Editing a nanobody against the RCK domain of YidE

The target is the C-terminal RCK domain of the putative transport protein YidE from Escherichia coli O8: DTSLSTKGTDLRVERVVVTNENVLGKRIRDLHFKERYDVVISRLNRAGVELVASGDISLQFGDILNLVGRPSAIDAVANVLGN

The binder is a nanobody with this starting sequence: DVQLVESGGGLVQPGGSLRLSCAASGFTLSSYTVGWFRQAPGKEREFIGGIRLNGVNPYYAVSVKGRFTISRDNSKNTLYLQMNSLRPEDTAVYYCAALNKNVLRDPSAYDYWGQGTLVTVSS

Backbone model:
Amino acid sequence: DTSLSTKGTDLRVERVVVTNENVLGKRIRDLHFKERYDVVISRLNRAGVELVASGDISLQFGDILNLVGRPSAIDAVANVLGN
Amino acid sequence: DVQLVESGGGLVQPGGSLRLSCAASGFTLSSYTVGWFRQAPGKEREFIGGIRLNGVNPYYAVSVKGRFTISRDNSKNTLYLQMNSLRPEDTAVYYCAALNKNVLRDPSAYDYWGQGTLVTVSS
């Protein structure tokens, strides 16, 4: 079964804190992280509460996002989120 | 002035352990992305692991995950690298580095570097 050997290549999960004023108040869907970077937000922690990261949620300062993607893409998104 | 000073390198036998320290001055470590890199003779600098600015969780290169542990003591403004189960291929000069951006893994993005500390793993 050779198809499974290519699916897990170099995907990581990292927690990144939102601190960049330029993304505050923007909805997750409007950031286009999936389309631009192939990075998905799988979870969001806000003030200690774990939320499902739906596209309708607007980012707030201090939100902790679980990012899933290739390491270099996660770095690009992390830089957008925390400057 | 921003300064990073590594210490703790030395000669150790395979299977042994070492703890490296990186003392920072002129900035607060928790406000910067900080990382450990290593460079073996004839090779390019390799990312080992690090902590993103304003983050608390370290992330590691696959080659060292499970054997190396990064920690930070904010009261001493010092970054540590605990290296366990050392192997001859871990022989390298080890550097700590810092960056005022949220990019973890690219050594060319880092602005501040220590002078390095040599780790030799050999019988």

The site spans a target strand carrying Glu14 and Arg15 and a helix carrying Asp75, Ala78 and Asn79. The nanobody meets it with its CDR2 and CDR3 loops. Numbering runs sequentially along each chain, without an antibody scheme.

Nothing here is measured: the structures are predicted, and each outcome is a model's rating of the interface. Every variant edits the baseline, the best nanobody so far, and replaces it only by ranking higher.

The first variant changes Asn54 to Gly and Arg105 to Gly. Asn54 grazes target Val17 and Thr19, while Arg105 forms salt bridges with target Glu14 and Asp75. It scores below the baseline, and the model cannot place it reliably. Lost side chains or looser loops could be responsible.

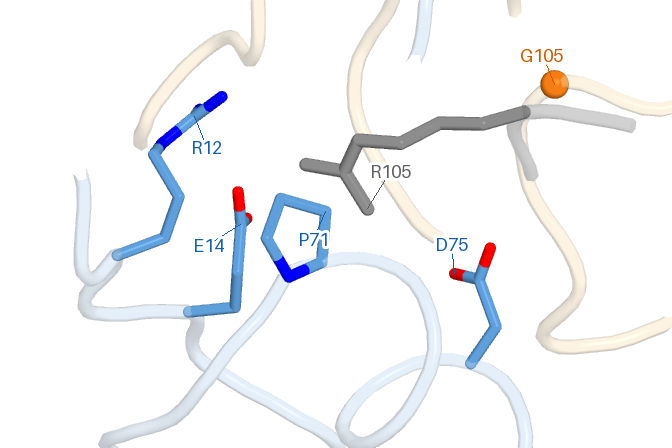
Arg105 to Gly, with the old side chain gray, the new residue orange, and target Arg12, Glu14, Pro71 and Asp75 blue. Throughout, dashed lines are the polar contacts of just the one model drawn; the description keeps to bonds found in a majority of the models.

Next come Leu29 to Ile and Val34 to Thr, in CDR1, where neither residue touches the target consistently. Computed binding goes up, and both edits enter the baseline. The new residues make no steady contact either, and binder Arg52 loses its packing against target Asp75. The contacts do not explain the gain.

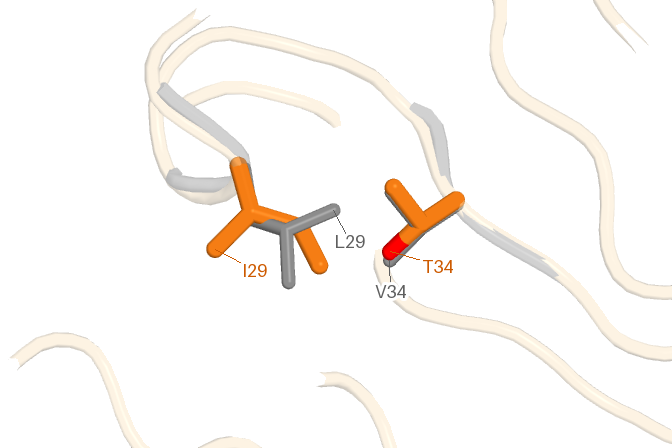
Leu29 to Ile and Val34 to Thr, with no target residue close enough to draw.

Tyr59 to His is paired with Leu104 to Phe. Tyr59 rests against target Glu14 and hydrogen-bonds to the backbone of target Arg15, while Leu104 bonds through its own backbone to target Asp75. The variant ranks far lower, with no dependable placement. Histidine may be too short to reach the strand, or phenylalanine may crowd CDR3.

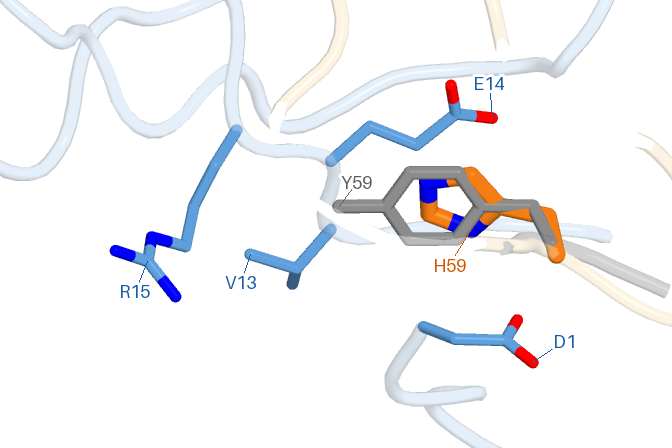
Tyr59 to His beside target Asp1, Val13, Glu14 and Arg15.

Asn54 to Gly returns alongside Asn102 to Tyr. Asn54 lightly touches the target, whereas Asn102 hydrogen-bonds with target Ala78 and Asn79. Computed binding drops sharply, and the arrangement becomes uncertain. A large ring may not fit where a small amide meets the helix, though the glycine could also contribute.

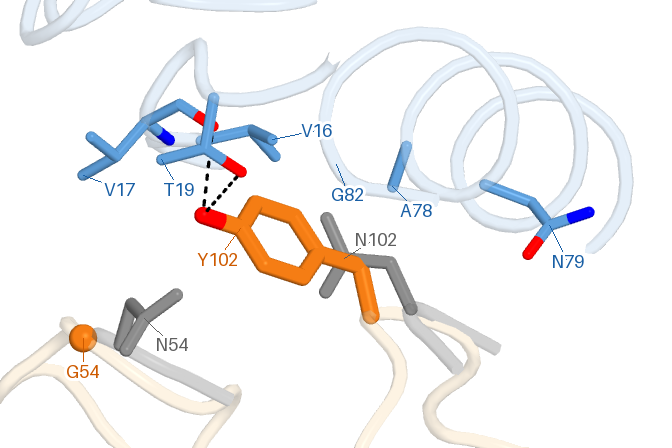
Asn102 to Tyr and Asn54 to Gly near target Val17, Thr19, Ala78 and Asn79.

Arg52 to Leu replaces a side chain that pairs with target Glu14 and Asp75 and leans on target Ala78. By the model, this variant is far less likely to bind, and no clear interface emerges. Leucine's inability to pair with either acid is the probable cause.

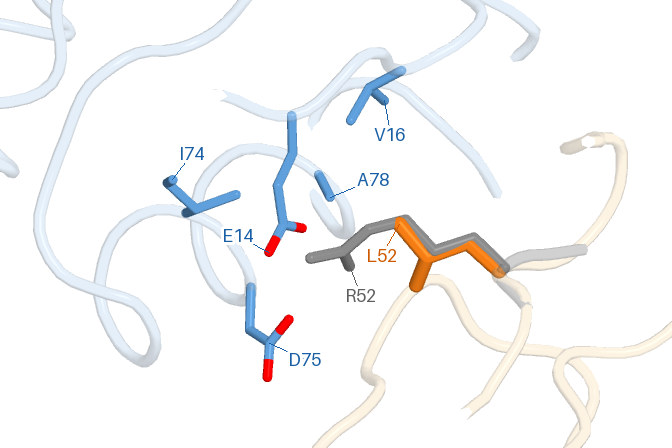
Arg52 to Leu, overlaid on the baseline pose, near target Glu14, Asp75 and Ala78.

Leu104 to Trp and Arg105 to Tyr alter neighbors whose backbones both bond to target Asp75, with Arg105 also bridging the two acids. The pair scores far below the baseline and cannot be positioned reliably. Added bulk or lost charge might matter, but this variant alone cannot separate them.

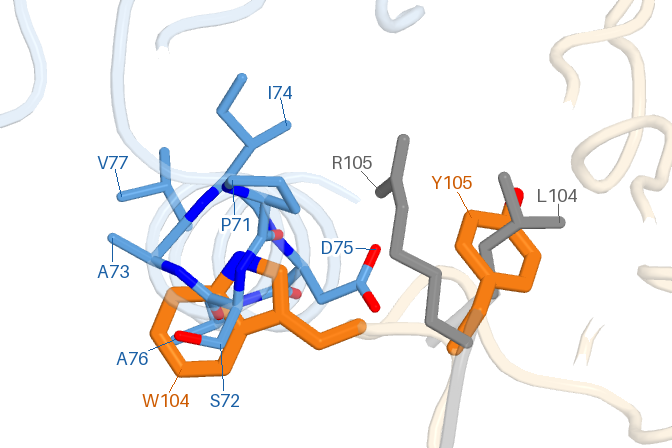
Leu104 to Trp and Arg105 to Tyr, overlaid on the baseline pose, along target Pro71 through Val77.

Another variant combines Asn102 to Tyr, at the contact with target Ala78 and Asn79, and Arg105 to Gly, at the acidic pair. It ranks far lower, leaving its contacts unresolved. Disturbing two attachment points may release CDR3 from the helix.

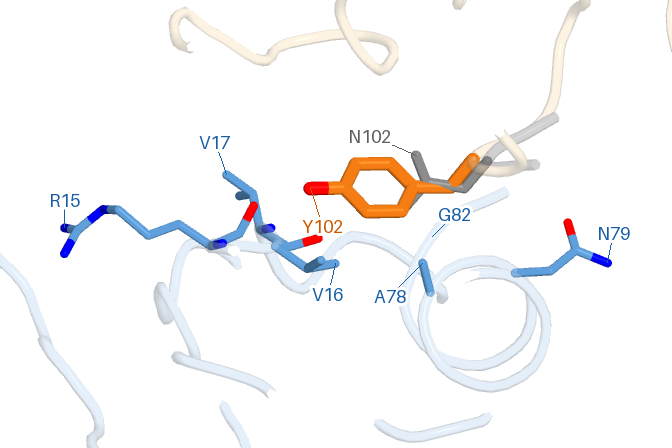
Asn102 to Tyr, overlaid on the baseline pose, near target Ala78, Asn79 and Gly82.

Arg105 to Val is tried alone. Besides its salt bridges, the arginine lies against target Pro71 and close to the positively charged target Arg12. Computed binding falls steeply, with no settled pose. Short, branched valine probably cannot span this surface, and it offers target Glu14 no polar partner.

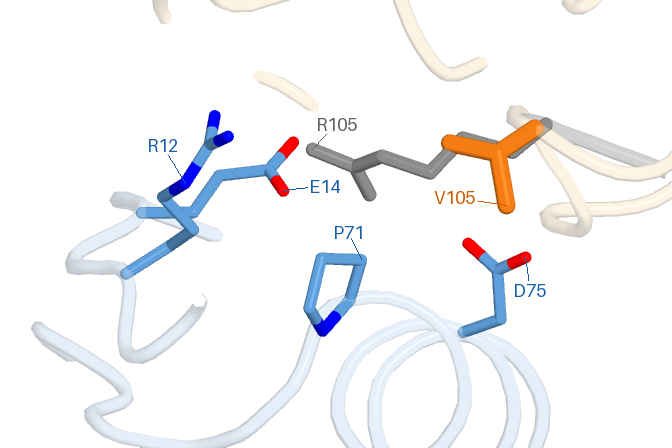
Arg105 to Val among target Arg12, Glu14, Pro71 and Asp75.

Arg52 to Trp puts a broad ring where arginine meets both acids and target Ala78. The result is far below the baseline, without a trustworthy interface. Extra packing surface apparently cannot replace the charge here.

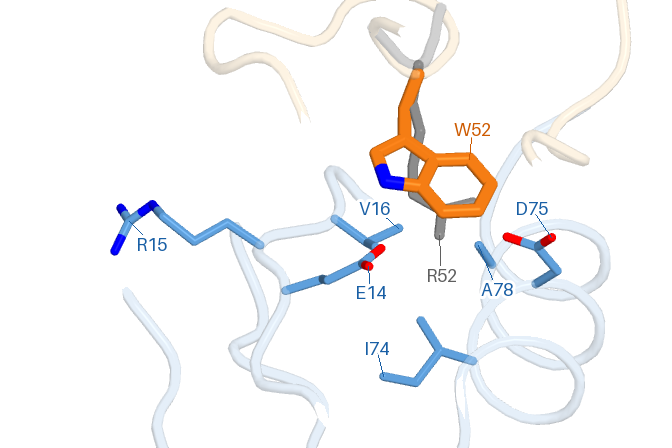
Arg52 to Trp, overlaid on the baseline pose, near target Glu14, Asp75 and Ala78.

Arg52 to Lys keeps a positive charge at the acids, while Tyr59 to Leu replaces the ring touching target Glu14 and Arg15. The model finds binding far less likely and offers no firm placement. Lysine may bridge two acids less well than arginine's forked tip, but losing tyrosine's hydrogen bond could also explain it.

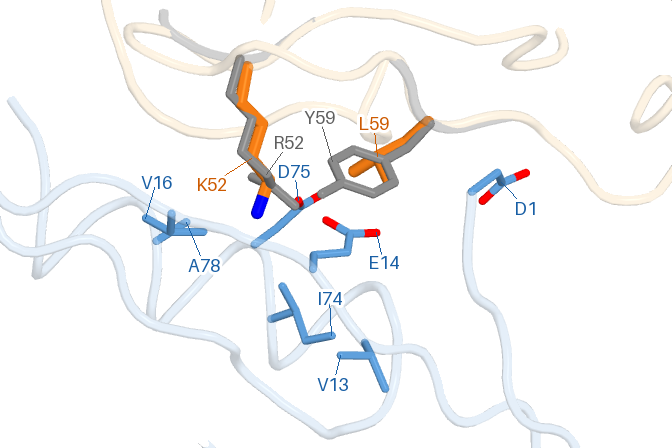
Arg52 to Lys and Tyr59 to Leu, overlaid on the baseline pose, near target Val13, Glu14 and Asp75.

Arg105 to Tyr now comes alone, replacing the charge that sits by target Glu14, Asp75 and Arg12. Computed binding rises greatly, and this becomes the baseline. Tyr105 hydrogen-bonds to target Glu14, packs against target Glu14, Pro71 and Asp75, and keeps the backbone bond to Asp75. Elsewhere, binder Lys65 loses a salt bridge to target Asp1.

Tyrosine plausibly supplies the reach and polar tip that valine lacks, while avoiding repulsion from target Arg12. The earlier variant containing Tyr105 differs from this one only by Trp104, which points to tryptophan as the cause of that drop.

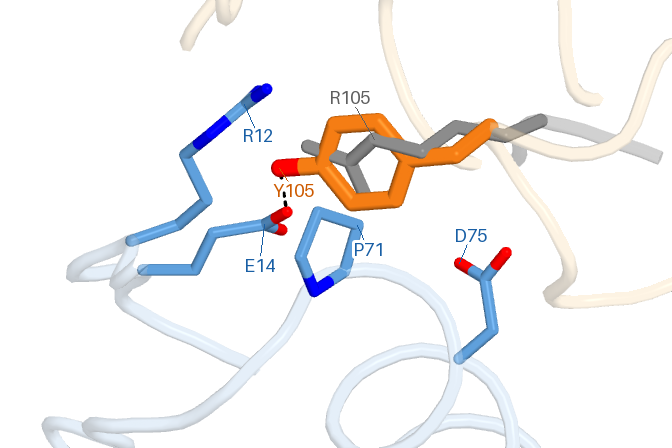
Arg105 to Tyr among target Arg12, Glu14, Pro71 and Asp75.

Asn102 to Leu and Val103 to Arg follow. Asn102 bonds to the backbone of target Ala78, and Val103 sits against target Asp75. This variant ranks far lower, and its pose is uncertain. Leucine's side chain cannot make that hydrogen bond, and arginine may be too large for valine's place.

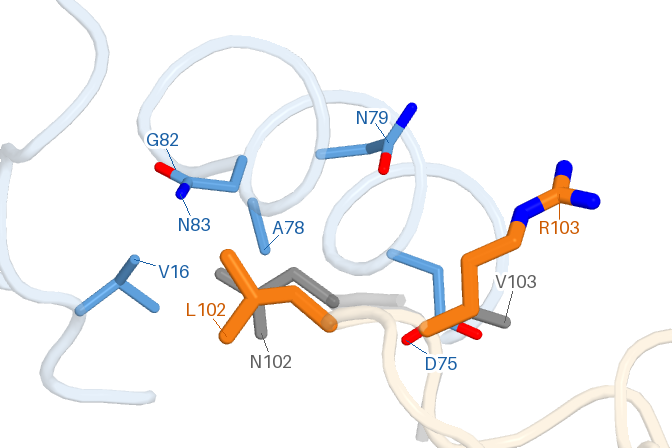
Asn102 to Leu and Val103 to Arg near target Asp75, Ala78 and Asn79.

Ser31 to Thr changes a residue without steady target contact, and Leu53 to Gly changes one that just brushes target Gly82. The variant scores above the baseline, so both edits carry forward. Neither new residue holds the target, but binder Asn54 gains hydrogen bonds to the backbone of target Val17, and binder Arg52 now packs against target Ile74. Binder Asn102 loses its bond to target Ala78. Glycine may let CDR2 settle closer to the strand, although its effect is not separated from threonine's.

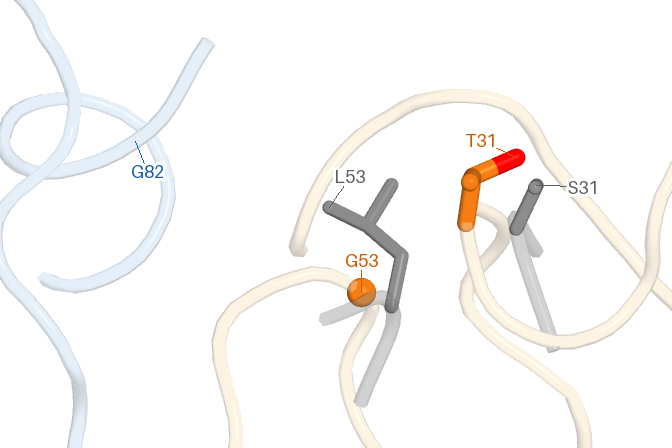
Leu53 to Gly and Ser31 to Thr, with target Gly82.

Arg52 to Trp is repeated on this baseline, where arginine bridges both acids and lies along target Ile74, Asp75 and Ala78. Computed binding again goes far down, with no reliable pose. The adjusted interface seems just as dependent on arginine.

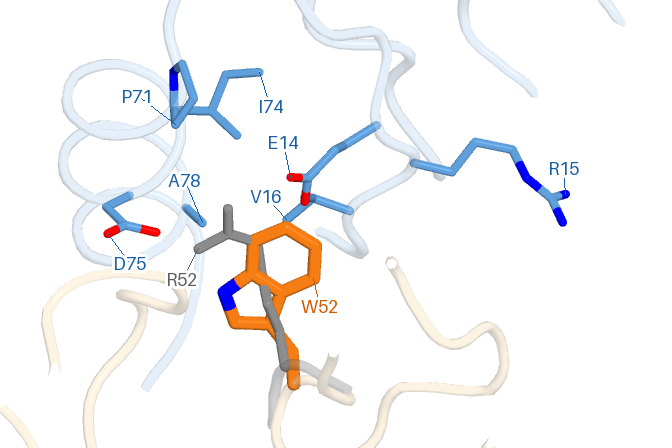
Arg52 to Trp, overlaid on the baseline pose, near target Glu14, Ile74 and Asp75.

Arg52 to Thr, facing the same acids, comes with Asn57 to Lys, at a hydrogen bond to target Arg15. Together they rank far lower and yield no clear interface. Threonine cannot form salt bridges, and lysine may repel target Arg15, so either could be responsible.

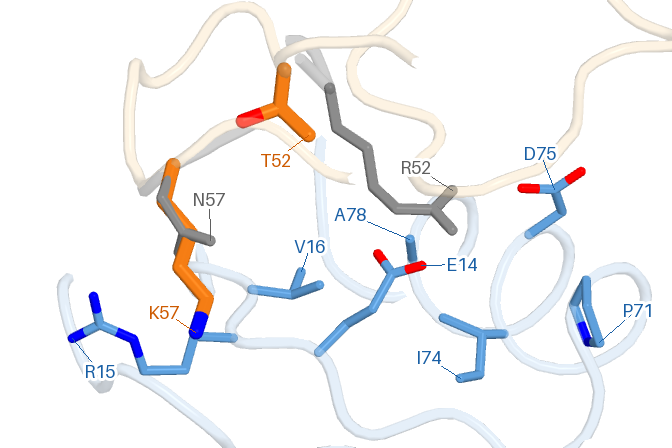
Arg52 to Thr and Asn57 to Lys, overlaid on the baseline pose, near target Glu14, Arg15 and Asp75.

Asn54 to Ile is combined with Tyr105 to Lys. Asn54 now bonds to the target backbone at Val17 and Ala78, while Tyr105 covers target Glu14, Pro71 and Asp75. Binding is much less likely by the model, and the new contacts are uncertain. Isoleucine lacks the bonding amide, and lysine may restore repulsion from target Arg12 while giving up the ring's packing.

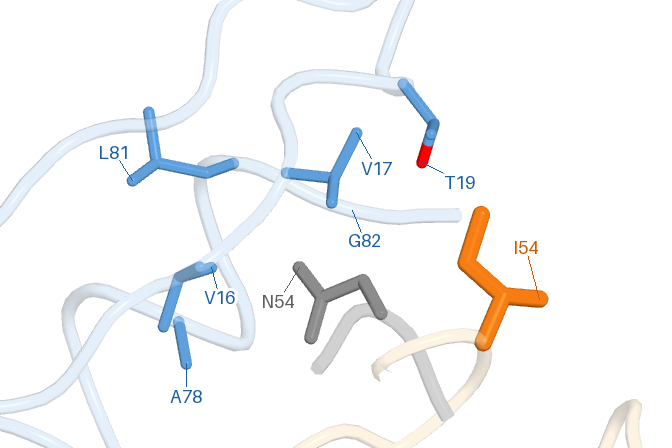
Asn54 to Ile, overlaid on the baseline pose, near target Val17, Ala78 and Gly82.

Arg52 to Tyr and Leu104 to Tyr place rings at the bridge between the acids and at a backbone bond to target Asp75. The variant scores far below the baseline, without a convincing placement. Lost charge at 52 and excess bulk at 104 would both fit the earlier results.

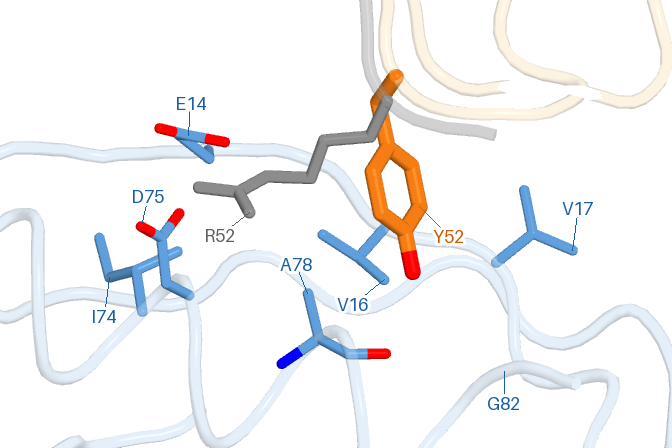
Arg52 to Tyr, overlaid on the baseline pose, near target Glu14, Ile74 and Asp75.

The best design carries Leu29 to Ile, Ser31 to Thr, Val34 to Thr, Leu53 to Gly and Arg105 to Tyr. It ranks far above the start, with a confidently predicted interface. Its sequence is: DVQLVESGGGLVQPGGSLRLSCAASGFTISTYTTGWFRQAPGKEREFIGGIRGNGVNPYYAVSVKGRFTISRDNSKNTLYLQMNSLRPEDTAVYYCAALNKNVLYDPSAYDYWGQGTLVTVSS

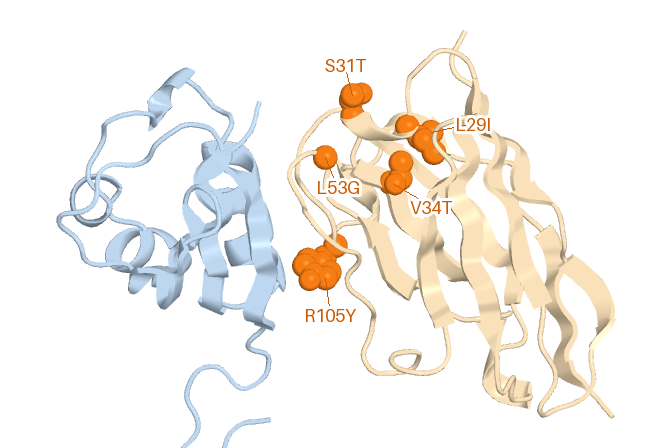
The final complex, with the target pale blue, the binder pale orange and the changed side chains as orange spheres.

Against this target, the predictions favor meeting its Glu14 and Asp75 with two different side chains: arginine at binder position 52 for salt bridges, and neutral tyrosine at 105 for packing and a hydrogen bond. They also favor keeping the hydrogen-bonding binder residues Asn54, Asn57 and Tyr59 along the target strand, and compact Asn102 and Val103 with Leu104 along the helix, though these are edited only in pairs. Binder Val56, never edited, adds packing against target Arg15 and Ile64. Gly53 and the small CDR1 edits belong to favorable pairs, without individual credit. The clearest things to avoid, by the model, are replacing Arg52, shortening position 105 to valine, and putting a bulky ring, especially tryptophan, at 104.